Autophagy-related protein 8B of land plants belongs to the ATG8 family, small ubiquitin-like proteins that decorate autophagosome membranes. The binder was a 116-residue nanobody, numbered here sequentially along its chain rather than by an antibody scheme.

Target sequence: MAKSSFKLDHTLERRQAEANRIREKYSDRIPVIVEKAERSDIPDIDKKKYLVPADLTVGQFVYVVRKRIKLSPEKAIFIFVKNTLPPTAALMSAIYEENKDEDGFLYMTYSGENTFGLL

Starting nanobody: QVQLQESGGGLVQAGGSLRLSCVASGRTLSDYDDVWFRQAPGKERKFVAAIIDSITFYAESVKGRFTISRDNAKNTVHLQMNSLKPEDTAVYYCHSFNQDSEEPYWGKGTQVTVSS

Predicted structure:
Amino acid sequence: MAKSSFKLDHTLERRQAEANRIREKYSDRIPVIVEKAERSDIPDIDKKKYLVPADLTVGQFVYVVRKRIKLSPEKAIFIFVKNTLPPTAALMSAIYEENKDEDGFLYMTYSGENTFGLL
Amino acid sequence: QVQLQESGGGLVQAGGSLRLSCVASGRTLSDYDDVWFRQAPGKERKFVAAIIDSITFYAESVKGRFTISRDNAKNTVHLQMNSLKPEDTAVYYCHSFNQDSEEPYWGKGTQVTVSS
């Protein structure tokens, strides 16, 4: 399985400290890592770490990701949490509480394909 | 340095309208998430509306009645509030956030009071 490049670039201790800092300092936001699925031909995102307003829905955040990668309107995007498509109507805060990593970040992977690939 | 200043609050009768403004200095609005929050006495601060990457978002309780907009030439974010209800009574806060710098900015808030 492909490992998150954010996890490869930063020790667990540093990731935990950063997530704790964000949660303490920005109580209205959740810390999210957004990364492209391996082998997807969809455009790269310019920044992986996002402090996402807790009250956005998943579907609303997907629109934000589309804008950041400048995806053509006719092309599909799928965003996965723990290899599963989360409900688009769910609040990001609810997804965070249910799926946050041990380091305190929520990890999301985006792809142009609705097949959970061999990561 | 980024500073936010709200205006446009006041007392209004139910069914009326108000337009809130938030003037920003020291930044380009398109680089920031712009959000309106509100806080009623004794309650938690709640999301009202946002502009993120030119996409607008609204809380369900205000959808269809409130409109958020930006005037980039004047560095101003607006909240047009129509069909106001007593439950809209709160202090309204302007908030701006840059994802790259992680720098949040808050206004002082402006009181909106809707009488029945």
């Amino acid at each position: 399985m492909a490992k998150s490049s954010f996890k490869l670039d930063h020790t667990l201790e540093r990731r935990q400290a950063e997530a704790n800092r964000i949660r303490e300092k920005y109580s209205d936001r959740i810390p999210v890592i957004v990364e492209k699925a391996e082998r997807s031909d969809i455009p790269d995102i310019d920044k992986k770490k996002y402090l996402v307003p807790a009250d956005l829905t998943v579907g609303q955040f997907v629109y934000v990701v589309r804008k950041r990668i400048k995806l053509s309107p006719e092309k599909a995007i799928f965003i996965f949490v723990k290899n599963t498509l989360p409900p688009t109507a769910a609040l990001m805060s609810a997804i965070y509480e249910e799926n946050k990593d041990e380091d305190g970040f929520l990890y999301m992977t985006y792809s142009g394909e609705n097949t959970f690939g061999l990561l | 340095q980024v500073q936010l200043q709200e205006s446009g609050g006041g007392l209004v009768q139910a069914g009326g309208s108000l337009r809130l403004s938030c003037v920003a200095s020291g930044r380009t609005l398109s680089d920031y998430d712009d959000v309106w929050f509100r806080q009623a006495p004794g309650k938690e601060r709640k999301f009202v509306a946002a502009i993120i990457d030119s996409i607008t978002f609204y809380a369900e309780s205000v959808k269809g009645r409130f409109t958020i907009s930006r005037d980039n030439a004047k560095n101003t974010v607006h909240l047009q509030m129509n069909s106001l209800k007593p439950e809209d009574t709160a202090v309204y806060y302007c908030h701006s956030f840059n994802q790259d710098s992680e720098e949040p900015y808050w206004g002082k808030g402006t009181q909106v009071t809707v009488s029945s």

The site on the target took in helical residues (E18, R21, Q60, Y63, V64, K67 and R68), strand residues (R29, K49, Y50, L51 and P53) and loop residues (Y26, D28, K47, D55 and L56). Computation, not experiment, supplied every structure and every effect on binding described here. Each variant was made from the best design so far, called the baseline, and compared with it.

The F57Y substitution added a hydroxyl to a CDR2 phenylalanine that lay against target L56, Q60 and V64. In this variant, predicted recognition of the target was poorer. No reliable binding arrangement emerged, so new contacts could not be assigned. A polar group may have been costly to bury against this largely nonpolar patch, or the longer side chain may not have fitted.

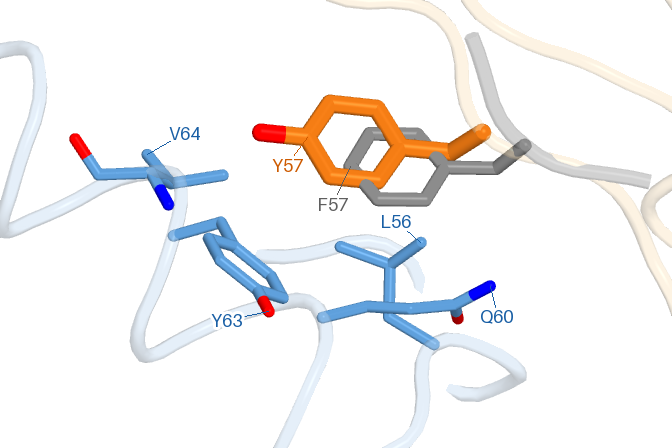
F57Y beside target L56, Q60, Y63 and V64, with the old side chain in gray, the new one in orange and target residues in blue. The close-ups each come from a single predicted structure, whose polar contacts are dashed; the text follows the consensus of the predictions, so the two can differ.

D34M replaced a CDR1 aspartate that had no lasting contact with the target. The model indicated essentially unaltered binding. Methionine made no lasting contact either, which probably explains why exchanging a charge for a nonpolar chain mattered so little. The baseline kept D34.

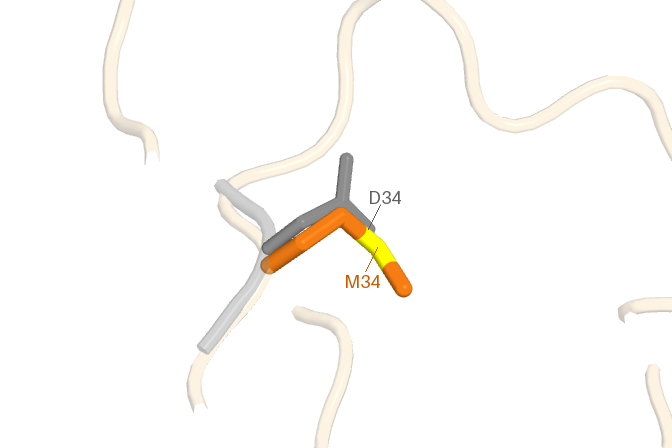
D34M, with no target residue near enough to be drawn.

N98H changed a CDR3 asparagine that likewise had no steady partner on the target. With histidine in place, predicted binding was weaker than for the baseline. The new ring also stayed clear of the target, so the contacts did not explain the loss. An indirect effect on the neighboring binder residues F97 and Q99 was one possibility.

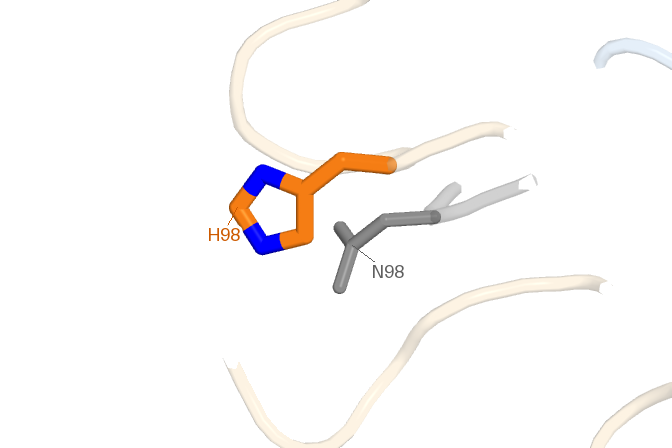
N98H, with no target residue within drawing range.

E102F removed a CDR3 glutamate that formed salt bridges with target R21 and K49, rested on L51 and made a backbone hydrogen bond to Y26, while lying near the like charge of E18. Following this substitution, the nanobody was predicted to bind more weakly. Phenylalanine kept the bond to Y26 and lay against K49 and L51, but the salt bridges were gone, as was the backbone hydrogen bond from binder D53 to target K67. Pairing with the basic residues was apparently worth more than relief from E18.

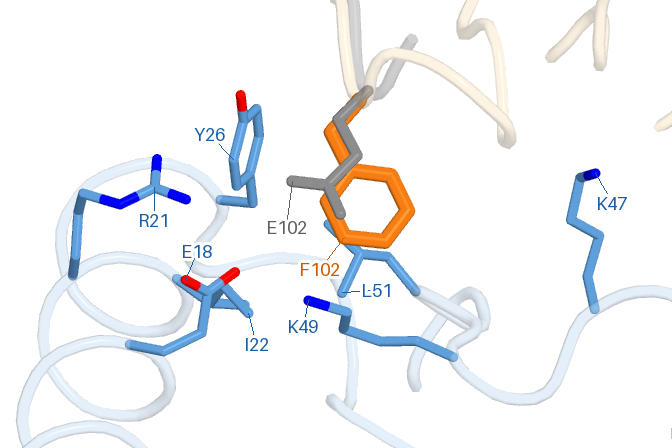
E102F among target E18, R21, I22, Y26, K47, K49 and L51.

F97V+Q99F altered two CDR3 residues. F97 had nestled against target Y26, R29 and L51, while Q99 had made a backbone hydrogen bond to K47 and a hydrogen bond to the main chain of L51. Predicted recognition was far poorer, and the variant found no convincing position on the target. Valine offers much less surface than an aromatic ring, and a phenylalanine side chain cannot hydrogen-bond as glutamine does. Either change, or both, could have been responsible.

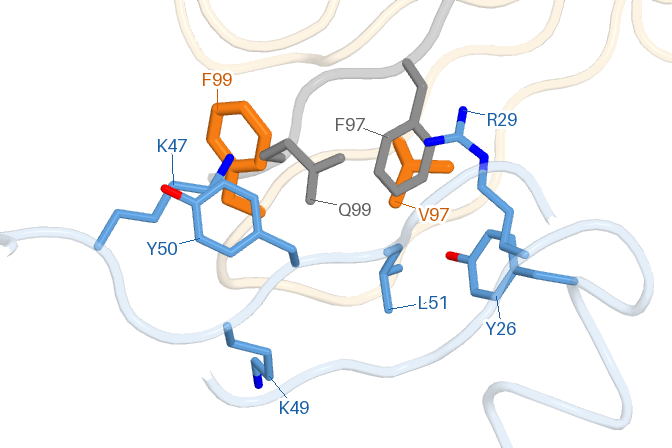
F97V+Q99F with target Y26, R29, K47, K49, Y50 and L51.

D33E lengthened a CDR1 aspartate that formed a salt bridge with target R29. The calculation gave improved binding, and this variant became the baseline. Glutamate made the same salt bridge, so the gain did not come from a new partner. Its extra methylene may have let the carboxylate meet the arginine with better geometry.

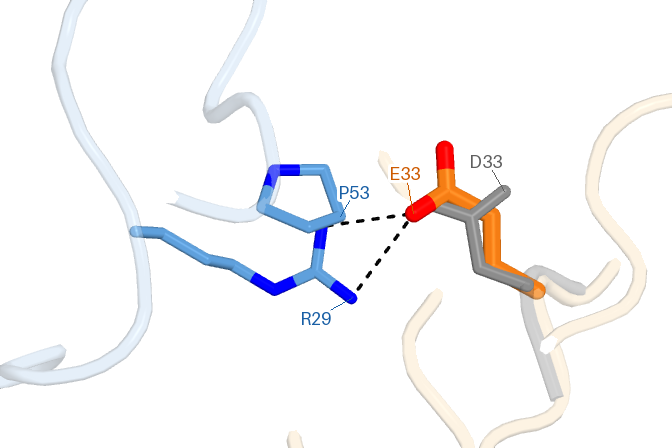
D33E next to target R29 and P53.

S54G+I55L changed adjacent CDR2 residues, a serine that only grazed target K67 and an isoleucine that leaned on Y63 and V64. With both in place, modelled binding was stronger, and the pair was carried forward. The local partners stayed the same, but elsewhere binder D100 gained a salt bridge with target K47, and framework residue W106 came to rest on target D28. Glycine's backbone freedom or leucine's different branching may have allowed the nanobody to settle better, although their effects were not separated.

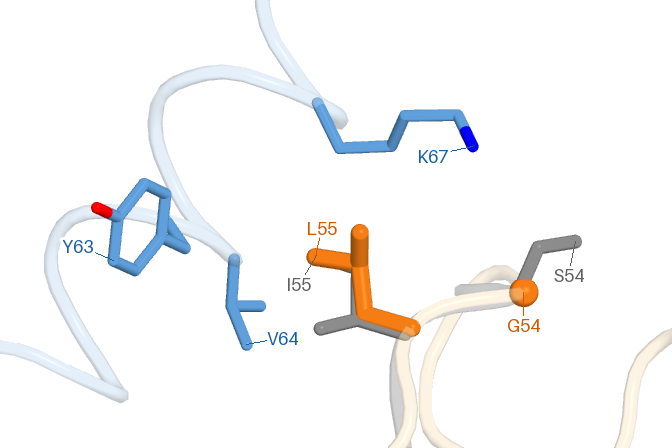
S54G+I55L alongside target Y63, V64 and K67.

P104S replaced a CDR3 proline that sat against target Y26. After this substitution the nanobody was expected to bind more strongly, and the variant became the baseline. Serine still touched Y26, and framework residue F47 gained contact with target L56. Proline restricts the backbone, so removing it may have let the loop adopt a better fit.

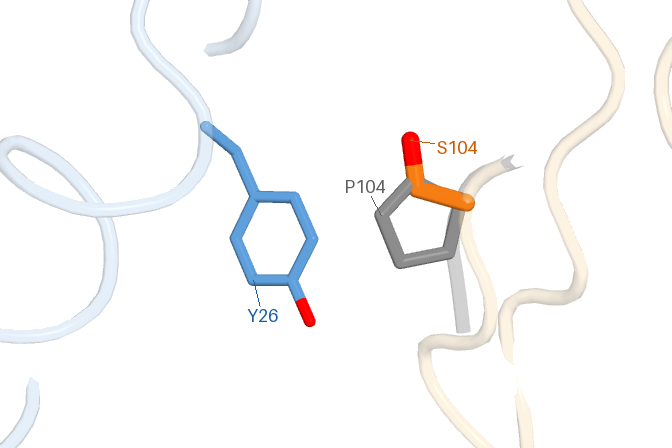
P104S against target Y26.

D100I exchanged the CDR3 aspartate paired with target K47 for a branched hydrocarbon. Predicted recognition of the target was intact. Isoleucine lay against the same lysine, whose long aliphatic stem can accept nonpolar contact. That packing may have offset the lost salt bridge, or the bridge may have contributed little. D100 was retained.

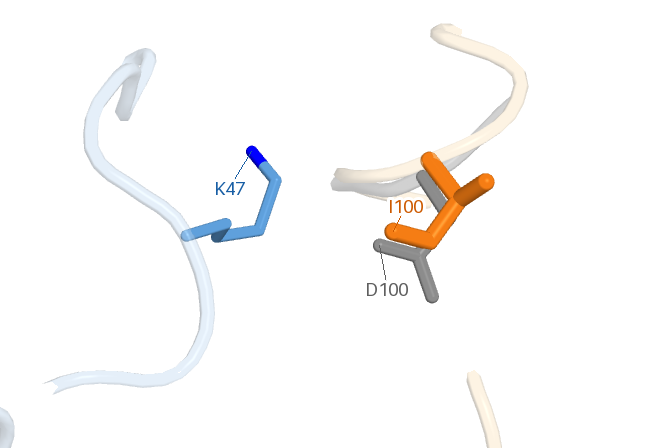
D100I beside target K47.

F97R put a positive charge in place of the binder ring that contacted target Y26, R29 and L51. The model reported greatly impaired binding and could not place the variant with confidence. Arginine probably suited the site badly because it gave up the phenyl ring's packing and would have brought a like charge close to target R29.

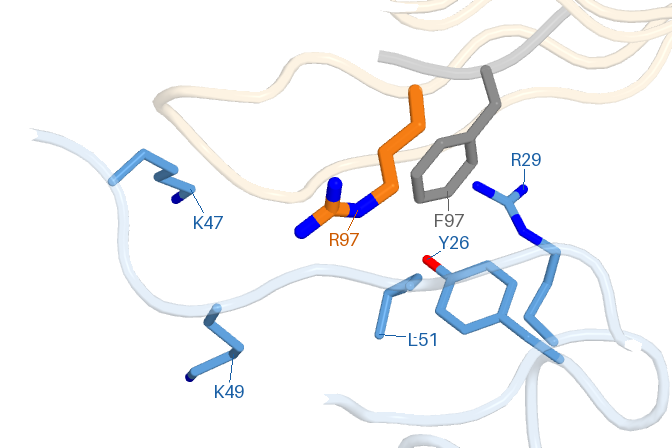
F97R with target Y26, R29, K47, K49 and L51.

S104A removed the hydroxyl from the binder serine touching target Y26. With alanine in place, computed binding was about the same as for the baseline, which kept serine. Alanine also contacted Y26. The hydroxyl thus seemed dispensable, supporting the idea that P104S had helped by removing proline.

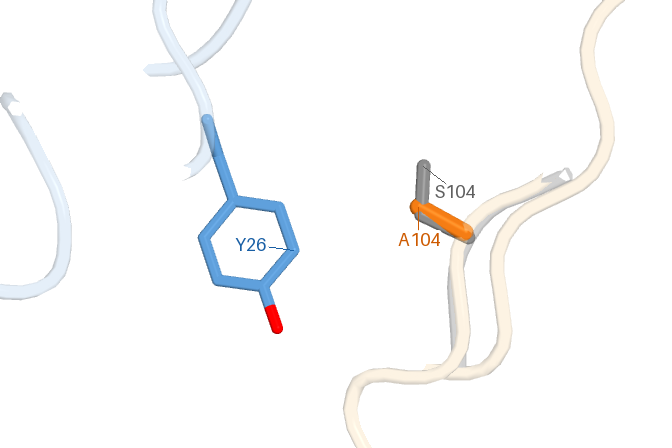
S104A against target Y26.

L55F+F97Y enlarged two binder residues. In the current baseline L55 lay against target Y63 and K67, and F97 against Y26, R29 and L51. Following these substitutions, the nanobody was predicted to bind much more weakly. Both new rings kept those partners, but binder F47, D100 and W106 lost their respective contacts with target L56, K47 and D28. Added bulk may have shifted the whole nanobody, though the blame could not be assigned to one ring.

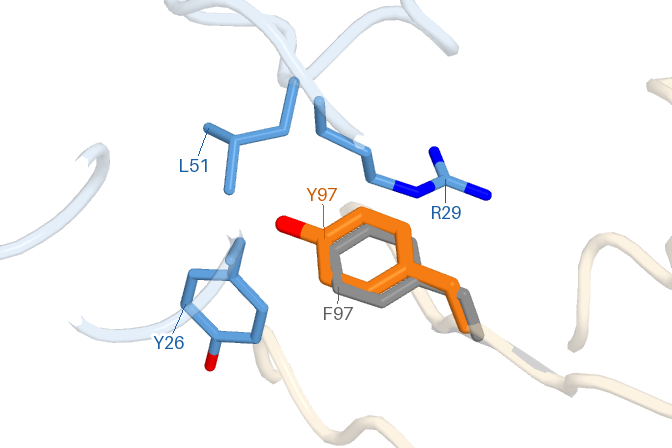
The F97Y substitution of this variant, with target Y26, R29 and L51.

F57L trimmed the CDR2 ring that by now spanned target L56, Q60, Y63 and V64. Recognition of the target was predicted to be about unchanged, and F57 stayed in the baseline. Leucine reached only L56 and Q60, but binder L55 picked up target V64 and framework residue R45 formed a salt bridge with target D28. Taken with F57Y, this suggested that the position needed a nonpolar side chain but not necessarily an aromatic one.

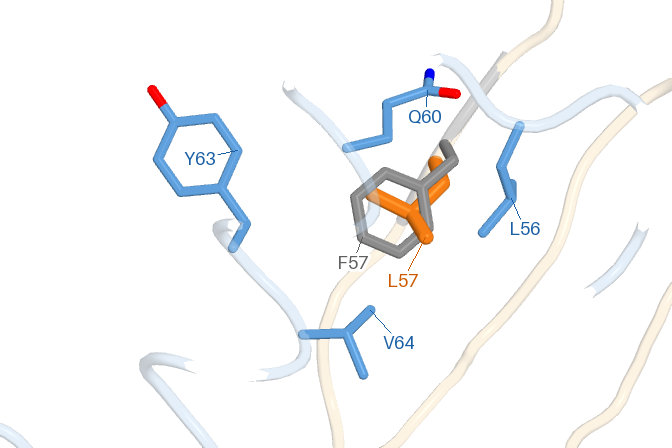
F57L beside target L56, Q60, Y63 and V64.

Q99Y replaced the CDR3 glutamine that hydrogen-bonded to target K47 and the L51 backbone and now also touched Y50. The model showed severely impaired binding. Tyrosine spread across K47, K49, Y50 and L51 and hydrogen-bonded to the K49 backbone instead. Meanwhile, binder F47, F57 and W106 lost contact with target L56, Y63 and D28, respectively. The ring's broad packing apparently could not replace glutamine's fit to the strand, and it may have displaced the rest of the interface.

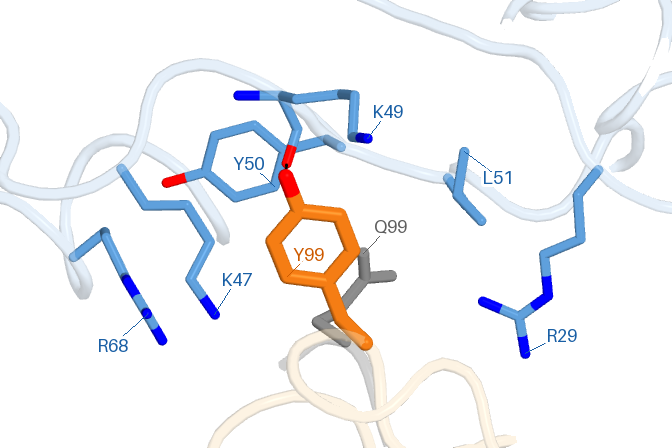
Q99Y among target R29, K47, K49, Y50, L51 and R68.

F97S substituted a small polar residue for the binder phenylalanine lying on target Y26, R29 and L51. With serine in place, predicted binding was far weaker than for the baseline, and no dependable complex was obtained. Since serine added neither bulk nor charge, the simplest inference was that the ring's own packing was needed to anchor CDR3.

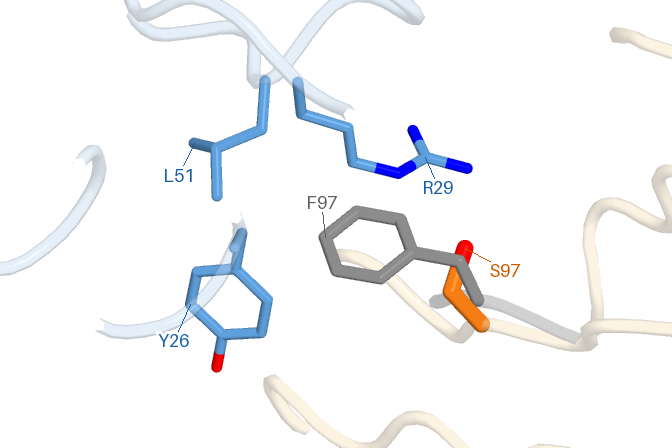
F97S laid onto the earlier design's pose, with target Y26, R29 and L51.

F97W+S104M enlarged two CDR3 residues that both touched target Y26, with F97 also meeting R29 and L51. The resulting nanobody was expected to bind much more weakly. Tryptophan and methionine kept these partners, and binder R45 gained a salt bridge with target D28, but binder D100 parted from target K47 and W106 from D28. Crowding around Y26 was a plausible cause, although neither substitution was examined alone.

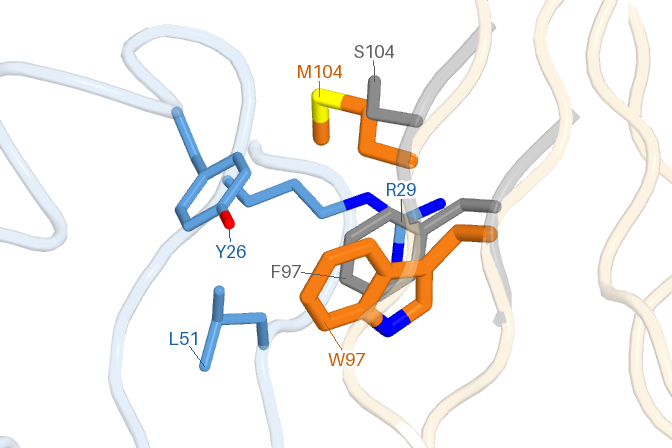
F97W+S104M with target Y26, R29 and L51.

V35L+L55I changed a CDR1 valine that just brushed target R29 and the CDR2 leucine resting on target Y63 and K67. In this variant, modelled recognition was intact, and the baseline was left as it stood. Binder L35 made only glancing contact with target R29 and P53, while I55 kept leucine's partners. Either isomer seemed acceptable at position 55, which hinted, without proving it, that glycine had mattered more in S54G+I55L.

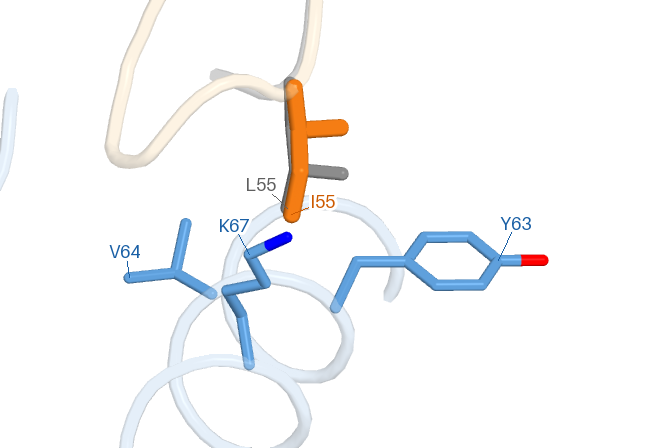
The L55I substitution of this variant, beside target Y63, V64 and K67.

D53G+Q99M altered both CDR2 and CDR3. D53 had made a salt bridge with target R68 and a backbone hydrogen bond to K67, and Q99 had engaged target K47, Y50 and L51. The calculation gave sharply impaired binding. Glycine kept the bond to K67 but lost the salt bridge, while methionine touched glutamine's partners without its hydrogen bonds. Binder D100 switched from target K47 to R68, and contact with target L56 passed from binder F47 to I52. Loss of the glutamine's hydrogen bonds would fit the Q99Y result, but a more flexible CDR2 could also have contributed.

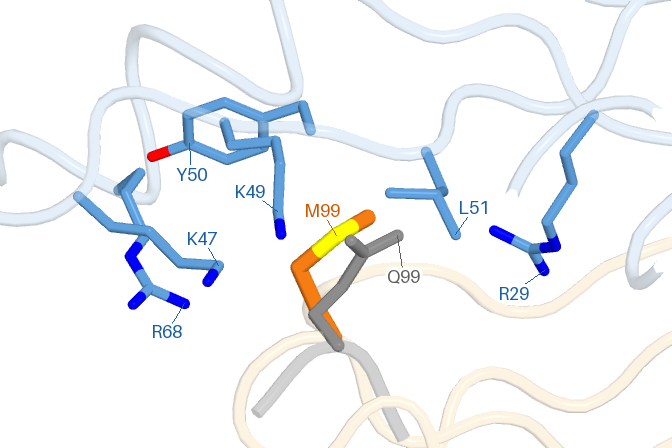
The Q99M substitution of this variant, among target R29, K47, K49, Y50, L51 and R68.

D53S removed the charge from the CDR2 aspartate that bonded to target K67 and R68. With serine in place, predicted binding was about the same as for the baseline, and the substitution was not adopted. Serine simply rested against K67. Binder I52 and L55 gained contact with target L56 and V64, respectively, while F47 lost its hydrogen bond to target D55 and its contact with L56, and W106 left D28. The R68 salt bridge therefore appeared replaceable, making Q99M the likelier culprit in the preceding pair, although glycine and serine need not behave alike.

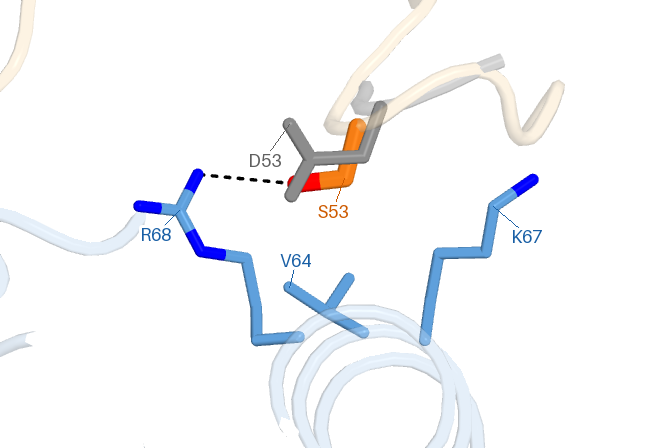
D53S near target V64, K67 and R68.

The best design overall was D33E+S54G+I55L+P104S. It had a confidently modelled interface and was predicted to bind far better than the starting nanobody.

Final nanobody: QVQLQESGGGLVQAGGSLRLSCVASGRTLSDYEDVWFRQAPGKERKFVAAIIDGLTFYAESVKGRFTISRDNAKNTVHLQMNSLKPEDTAVYYCHSFNQDSEESYWGKGTQVTVSS

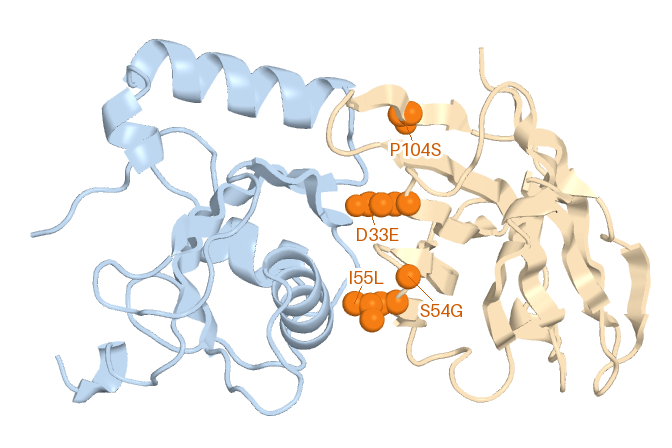
The final complex, with the target in pale blue, the binder in pale orange and the side chains that differ from the start as orange spheres.

The predictions favored an interface anchored by CDR3, with phenylalanine at binder position 97 against target Y26, R29 and L51, and glutamine at 99 hydrogen-bonded to the target strand. Every variant that changed either residue fared far worse, though several carried a second substitution. Acidic side chains were preferred opposite target R21 and K49, from binder position 102, and opposite R29, where glutamate at 33 outdid aspartate. The charges at binder positions 53 and 100 were more negotiable.

On the target surface around L56, Y63 and V64, the models favored moderately sized nonpolar residues: leucine or isoleucine at binder position 55, with glycine at 54, and phenylalanine or leucine at 57. Against target Y26, serine or alanine at 104 served better than proline. The changes to avoid were tyrosine at 57, histidine at 98, phenylalanine at 102, and any exchange of F97 or Q99, even for a larger residue that touched the same partners.